# A minibinder interface on an ArsR/SmtB family transcription factor

An arginine in one of the target's loops is the most distinctive residue of this site, surrounded by both backbone and acidic side chains of the starting binder. The target is an ArsR/SmtB family transcription factor from Streptosporangiales, possibly a single domain of it, and the binder is an 82-residue miniprotein.

Target sequence: MRWLPEPARESLTLATVLHALSDPVRLELVRRARVTPDSTCAVLAEGMDVPMSTLTNHFRIMREAGVVSMAVDGRHRRIRVRADDLRDRLPGLLDLVLRLAETDQAPV

Starting binder: SPSEDDPNYTPIRIDKDGVYIKDENGNDLLVTITAEKLEKALENLDMFGADPDIQPRGDYAILFVEKKDHPMALKIFLEFEQ

In silico complex, binder last:
């Protein structure tokens, strides 16, 4: 299993992470990825009415911001929220954002 | 590496005019796509696990995807059609 490039833990910033979380599709993808770690991109996107090209950009944005890690596992890409890194550098942020997103009721 | 002889793979011709792919009804379709957009379409195929393998043939290339991934490939190429 090979991990794709991602920012170091110590380089994570509030602004970069907030920007990555500022989209309703990305919020839902992160919510799903936290519930079911190491799911493939296809599984995380299941049932979303979003073009595949847009989803690909969303996964790249989240990896490059340091919100998720992406591992190559054969032909599949598996997504994991960087929960420990985010808790260390931005304590409480992800929990609060996802809790508020739950009550937002915006469909994806 | 897949070849034209592998029954689990569908060869998809790509040349200067575009991507030659069967539509959902099995009819031949030419999807017009720029070289830049083709690269992005291949990246999308890879992201979603289609494991695309493109093999040059001089003036054209053959893209191999498993038959089960053909509907995904069609959808992606149509998203990038110019």
């Amino acid at each position: 299993m090979r991990w794709l490039p991602e920012p170091a833990r110590e380089s994570l910033t509030l602004a970069t992470v907030l920007h990555a979380l500022s989209d309703p599709v990305r919020l839902e993808l992160v919510r799903r990825a936290r519930v079911t770690p190491d799911s493939t991109c296809a599984v995380l996107a299941e049932g979303m009415d979003v073009p595949m090209s847009t989803l690909t950009n969303h996964f790249r944005i989240m990896r490059e911001a340091g919100v998720v890690s992406m591992a190559v596992d054969g032909r599949h890409r598996r997504i994991r929220v960087r929960a420990d890194d985010l808790r260390d550098r931005l304590p409480g942020l992800l929990d609060l954002v996802l809790r508020l997103a739950e009550t937002d009721q915006a469909p994806v | 590496s897949p070849s034209e002889d592998d029954p689990n793979y569908t060869p998809i011709r790509i040349d200067k005019d575009g991507v030659y792919i069967k539509d959902e009804n099995g009819n031949d379709l030419l999807v017009t796509i720029t070289a830049e957009k083709l690269e992005k379409a291949l990246e999308n195929l890879d992201m979603f696990g289609a494991d695309p393998d493109i093999q040059p043939r001089g003036d054209y290339a053959i893209l191999f995807v498993e038959k089960k991934d053909h509907p995904m490939a069609l959808k992606i190429f149509l998203e990038f059609e110019q």

All structures and binding outcomes here are predictions, with no experimental measurement behind them.

That arginine is target Arg75. Nearby, the binder's first helix sets Met47 and Phe48 against a largely nonpolar patch and pairs Glu43 and Asp46 with target Arg60 and Arg77. Its second helix lies along target Pro51, Met52 and Ser53. Every replacement is made in the binder, on the best design so far, and is carried forward only if the candidate improves on that design.

## The polar rim and the loop beside Arg75

In silico, the affinity of N44F+A50Q+F80Y declines sharply relative to the starting design. Binder Asn44 hydrogen-bonds to target Thr56 and the backbone of Ser53, which a phenyl ring cannot do. The candidate also enlarges Ala50, beside target Arg75, and adds a hydroxyl to Phe80, beside Ser53. No reliable bound structure emerges, and the three effects cannot be separated.

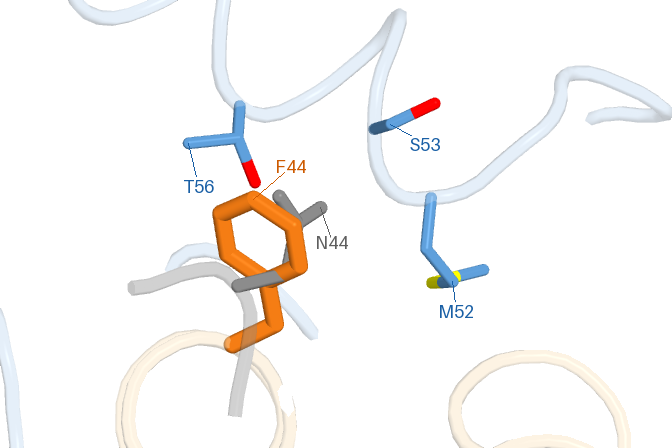
N44F is shown near target Met52, Ser53 and Thr56, with the old side chain gray, the new one orange and target residues blue. In every panel, a dashed line is a polar contact in that particular model; the text follows the consensus of the predictions, so the two can differ.

The predicted binding outcome for E43N+A50V+E66I+K68L, again compared with the start, is a large loss. Binder Glu43 and Glu66 give up the charges that pair with target Arg60 and Arg75, and Ala50 becomes branched. Removing Lys68 should ease repulsion from Arg75, but any such benefit appears to be outweighed, and the binder's placement becomes uncertain.

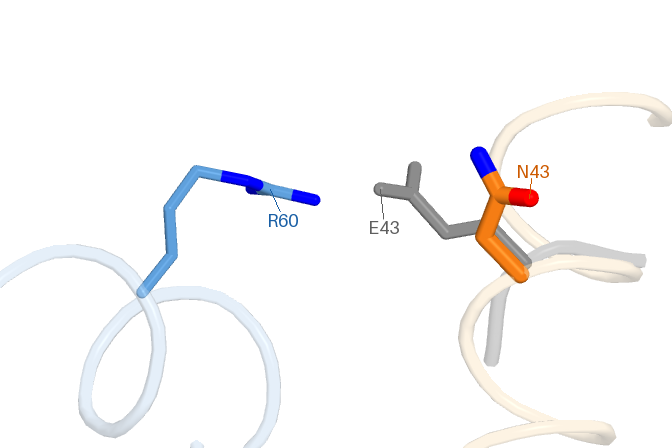
E43N is shown with target Arg60, the variant laid onto the earlier design's pose.

According to the prediction, E43Q+D46E+G49W+D69E makes the binder worse at holding the target. Both aspartate replacements keep their charge, whereas Gln43 cannot form a salt bridge with target Arg60. Tryptophan may also disturb the loop where the backbone of binder Gly49 bonds to Arg75. Without a dependable model of the complex, these explanations remain tentative.

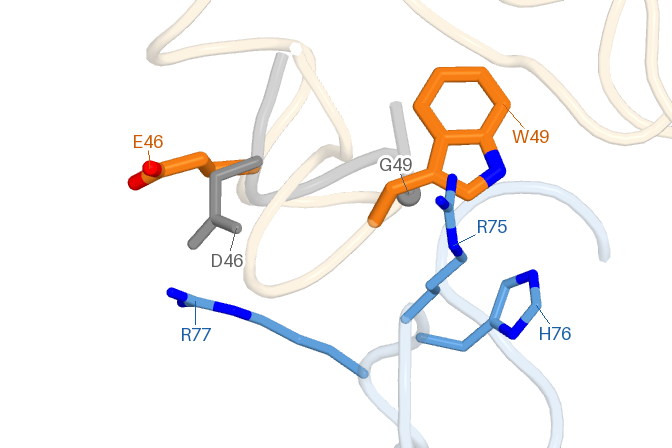
D46E and G49W are shown beside target Arg75, His76 and Arg77.

Computed affinity after D46N+A50L+E79D stands far below that of the starting design. Asn46 lacks the charge that pairs with target Arg77, and Leu50 adds bulk to the loop. Binder Glu79 hydrogen-bonds to target Ser53 and to the backbone of Met52 and Ser53, partners that the shorter aspartate may fail to reach. The resulting pose is too uncertain to tell.

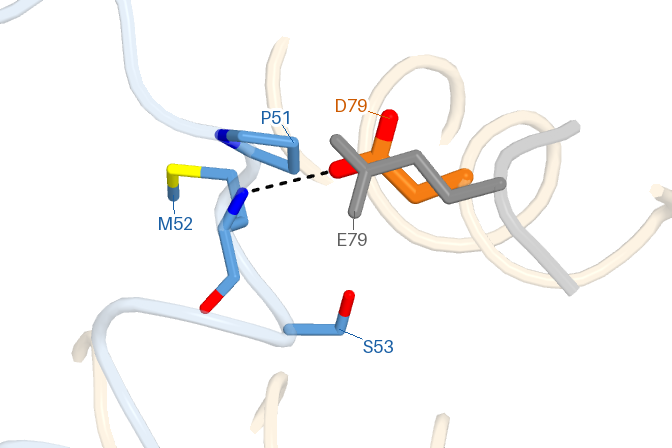
E79D is shown near target Pro51, Met52 and Ser53.

Probably, A50L+E66R+D69G leaves the binder gripping the target much less tightly. Binder Glu66 and Asp69 both form salt bridges with target Arg75, and here one becomes positive while the other loses its side chain. No trustworthy pose results, plausibly because the arginine now faces repulsion, although Leu50 may contribute.

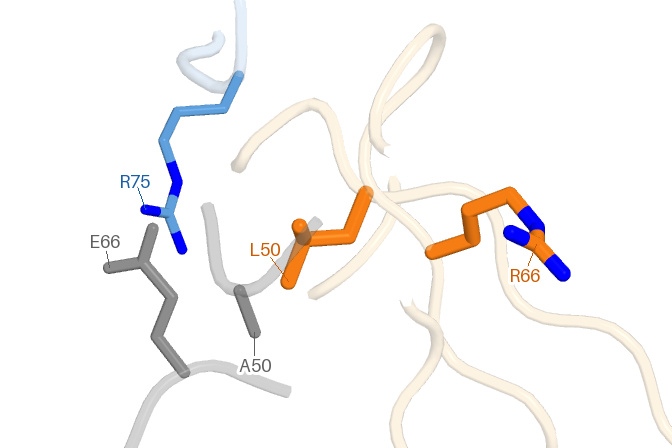
A50L and E66R are shown with target Arg75, the variant overlaid on the earlier design's pose.

## The first helix and its neighbors

In silico, the affinity of E43D+F48M+G49T+E79T falls steeply from that of the start. Binder Phe48 rests against target Cys41, Ala42, Met52 and Leu55, and flexible methionine may fill that space less well. The candidate also shortens the acid facing Arg60, branches the loop glycine and removes the Glu79 carboxylate. Its binding mode is unresolved, and no single cause stands out.

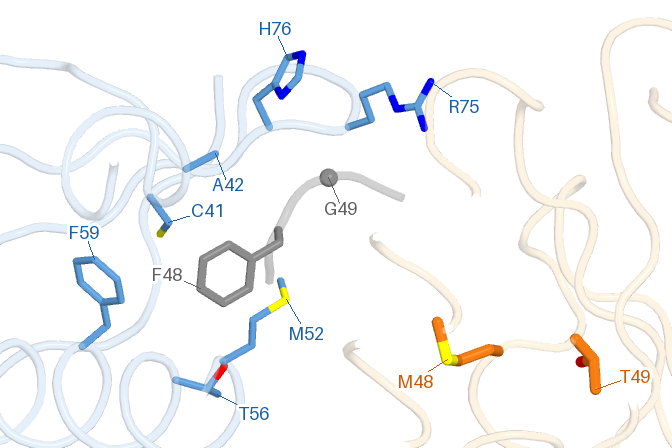
F48M and G49T, superimposed on the earlier design's pose, are shown with target residues including Cys41, Met52, Phe59 and Arg75.

The modelled binding outcome for N44S, compared with the start, is a gain. Binder Ser44 keeps the hydrogen bond and close contact with target Thr56, while its other hydrogen bond moves from the backbone of Ser53 to that of Met52. Binder Met47 now reaches target Phe59, Glu43 touches Thr56, and Glu79 shifts its packing from Met52 to Ser53. The smaller polar residue seems to let the helix settle closer, and this candidate becomes the best design so far.

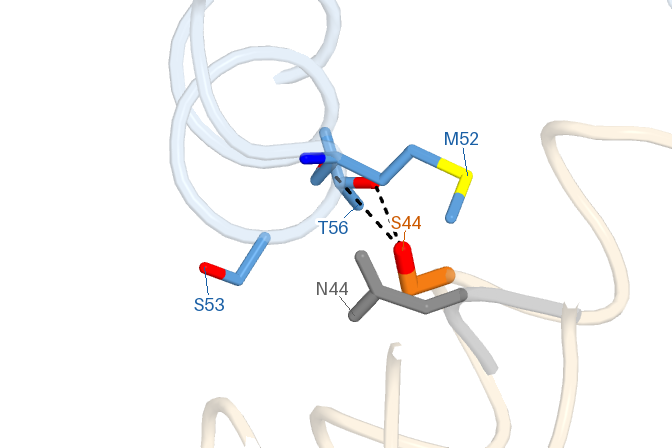
N44S is shown with target Met52, Ser53 and Thr56.

According to the prediction, D69G makes the binder much worse at holding the target than the Ser44 design. This replacement alone is enough to leave the complex without a credible pose. Losing the salt bridge to target Arg75 is a likely cause, though glycine could also destabilize the binder's second helix.

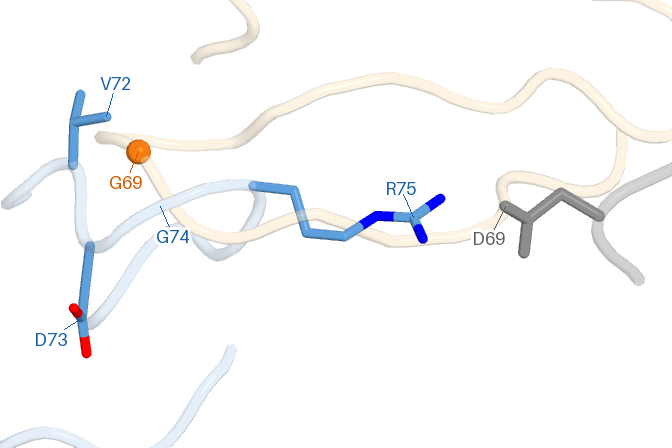
D69G, laid onto the earlier design's pose, is shown near target Val72, Asp73, Gly74 and Arg75.

Predicted affinity after F48L+A50V+D69E stands well below that of the best design so far. Leucine offers the target's nonpolar patch less surface than phenylalanine, valine may crowd the loop beside Arg75, and glutamate moves the charge facing that arginine. Each change is chemically modest, yet together they leave the docking uncertain.

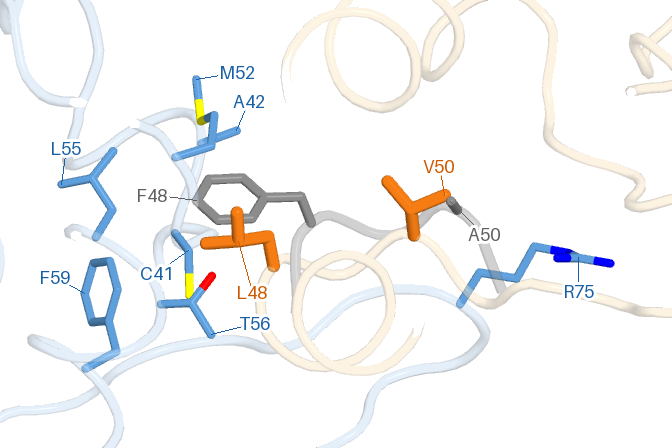
F48L and A50V are shown with target residues including Cys41, Met52, Leu55 and Arg75.

Probably, M47K leaves the binder attached to the target far less tightly. Binder Met47 nestles against target Cys41, Thr56, Phe59 and Met70. Lysine is similarly long but would bring a positive charge into these mostly nonpolar surroundings, close to Arg77, which may explain why no convincing complex forms.

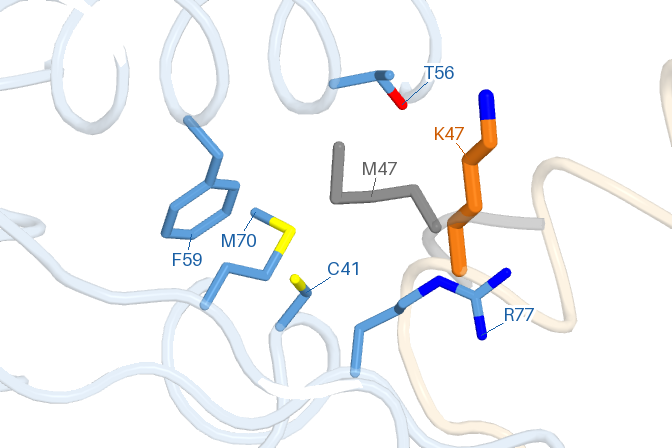
M47K is shown among target Cys41, Thr56, Phe59, Met70 and Arg77.

## The interface carboxylates and the nonpolar patch

In silico, the affinity of E79W drops far below that of the best design so far. Binder Trp79 still lies against target Pro51 and Ser53, but the glutamate's hydrogen bonds to Ser53 and to the backbone of Met52 and Ser53 disappear. Since packing persists, the position appears to depend on accepting hydrogen bonds.

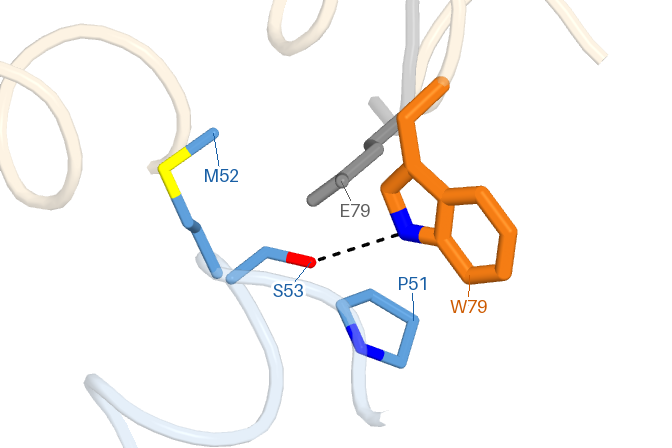
E79W is shown against target Pro51, Met52 and Ser53.

The computed binding outcome for D46E, relative to the Ser44 design, is a gain. Either acid forms a salt bridge with target Arg77, so the contacts alone do not explain the difference. Glutamate may reach the arginine more comfortably, and it generally suits a helix better. Glu46 is kept, which shows that a replacement present in an earlier losing combination can help on its own.

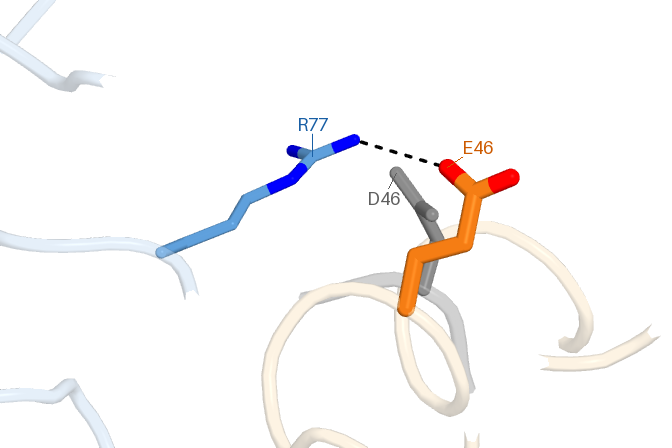
D46E is shown with target Arg77.

According to the prediction, F48H+D51E+I76V makes the binder far worse at holding the target than the Glu46 design. Histidine brings polarity to the nonpolar patch, and valine trims the binder side chain resting on target Met52. Binder Asp51, which by now forms a salt bridge with target Arg75, is lengthened. The pose is unreliable, leaving each contribution unknown.

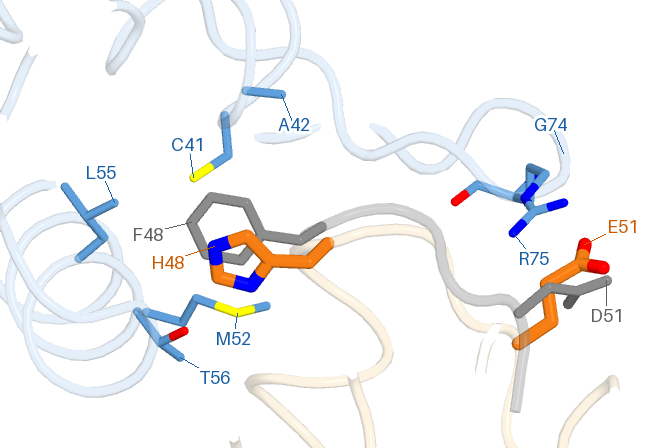
F48H and D51E are shown with target residues including Cys41, Met52, Leu55 and Arg75.

Expected affinity after E46D+F48E+D51H+E79Y stands far below that of the best design so far. Besides undoing the favorable Glu46, this candidate aims a charge at the nonpolar patch and removes carboxylates facing target Arg75 and Ser53. Any of these could contribute to the lack of a well-defined complex.

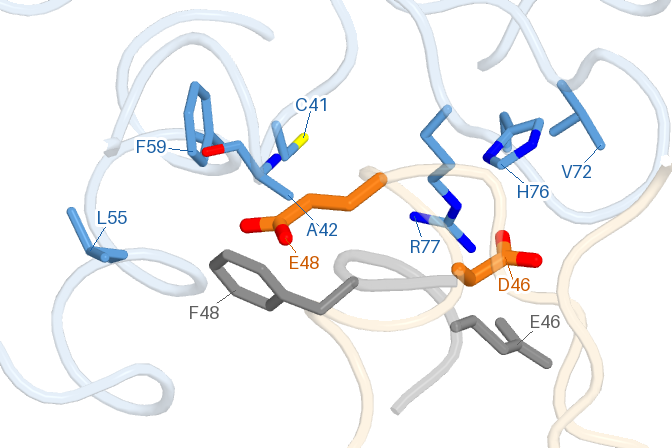
F48E and E46D, overlaid on the earlier design's pose, are shown with target residues including Cys41, Leu55, Phe59 and Arg77.

## The second helix and the periphery

Probably, I21P+I62M+K75Q leaves the binder holding the target more tightly than the Glu46 design. Binder positions 21 and 62 make no lasting target contact before or after, and binder Gln75 leans on target Met52 as the lysine did. Binder Asp51 even loses its salt bridge to target Arg75. The contacts therefore offer no clear explanation, although shedding a positive charge may suit this arginine-rich site. All three replacements are carried forward.

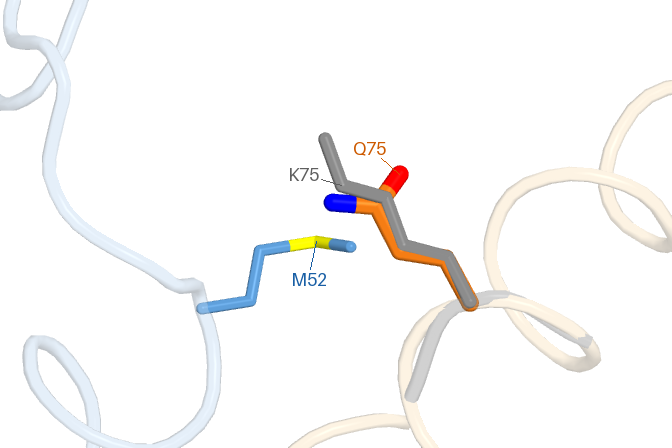
K75Q is shown beside target Met52.

In silico, the affinity of N8D is on par with that of the best design so far. Neither side chain at this binder loop position engages the target steadily, so the added charge presumably finds no partner. Asn8 stays.

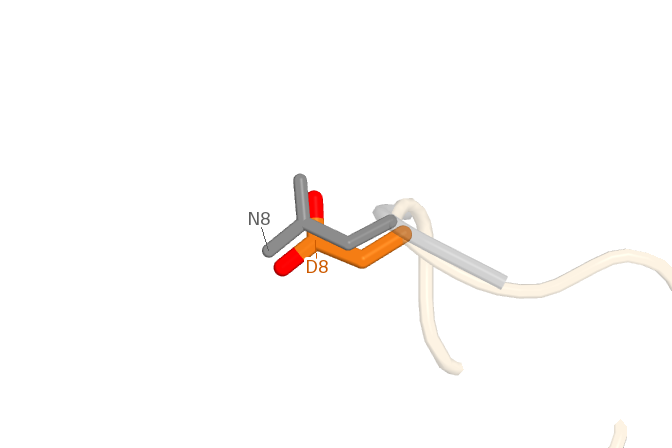
N8D is shown with no target residue close enough to be drawn.

The predicted binding outcome for M72Y, against the same design, is a large loss. Binder Tyr72 touches target Met52 just as the methionine does, so no missing contact accounts for it. A rigid ring with a hydroxyl may fit this spot less well than a pliable nonpolar chain.

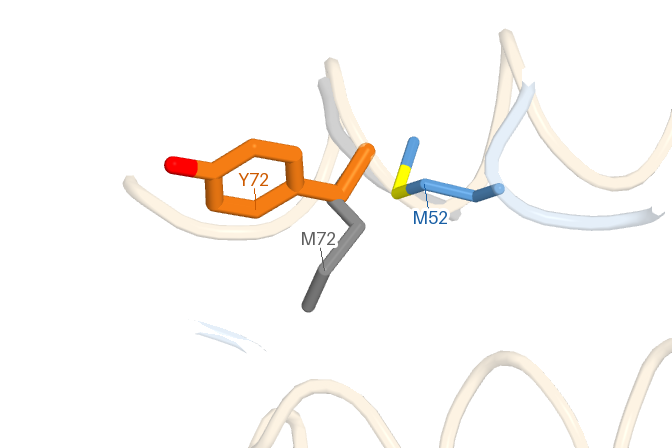
M72Y is shown against target Met52.

According to the prediction, E36K+K68S+L78K+F80L makes the binder better at holding the target than the best design so far. Binder Ser68 removes a positive charge near target Arg75, and Leu80 preserves the contact with Ser53, while positions 36 and 78 remain without steady target contacts. Relief of repulsion is a plausible reason, but none of the four is tested alone. They are adopted together.

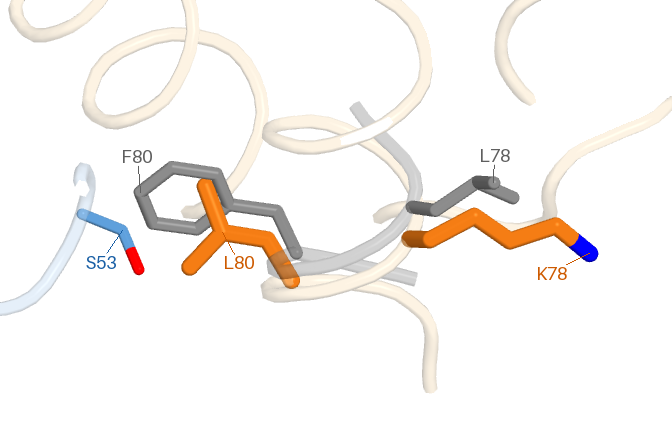
F80L and L78K are shown with target Ser53.

## What the target asks of a binder

The best design overall carries I21P+E36K+N44S+D46E+I62M+K68S+K75Q+L78K+F80L. It is predicted to bind far better than the start, with a confidently modelled interface.

Final binder: SPSEDDPNYTPIRIDKDGVYPKDENGNDLLVTITAKKLEKALESLEMFGADPDIQPRGDYAMLFVEKSDHPMALQIFKELEQ

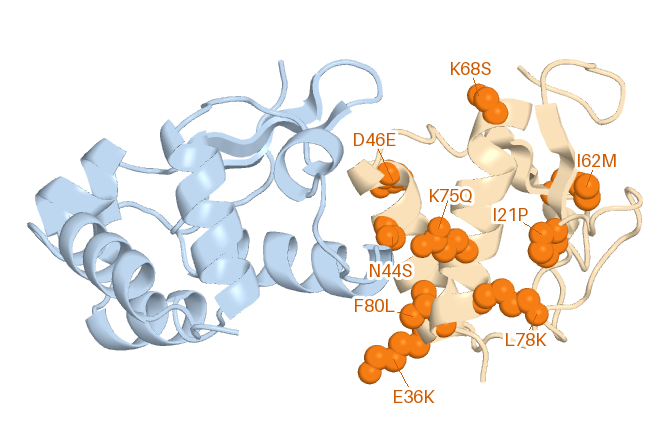
The whole final complex is shown with the target pale blue, the binder pale orange and the side chains that differ from the start as orange spheres.

The predictions favor a nonpolar center, with binder Met47 against target Cys41, Phe59 and Met70, and Phe48 against Cys41, Ala42, Met52 and Leu55. Binder Met72 and Ile76 help enclose target Met52. Beside this center, they favor a small hydrogen-bonding serine at binder position 44 and a glutamate at 79 to meet the backbone of target Met52 and Ser53.

Around the edge, the favored design answers arginines with acids: binder Glu43 for target Arg60, Glu46 in preference to aspartate for Arg77, and Glu66 and Asp69 for Arg75. It also retains Gly49 and Ala50, whose backbone bonds to Arg75, and has a neutral residue at 68. The evidence for binder positions 43, 48 to 50, 66, 68 and 76 comes only from contacts and combined replacements, so it is less firm.

The clearest things to avoid, according to the predictions, are lysine at binder position 47, glycine at 69, tyrosine at 72 and tryptophan in place of the hydrogen-bonding glutamate at 79.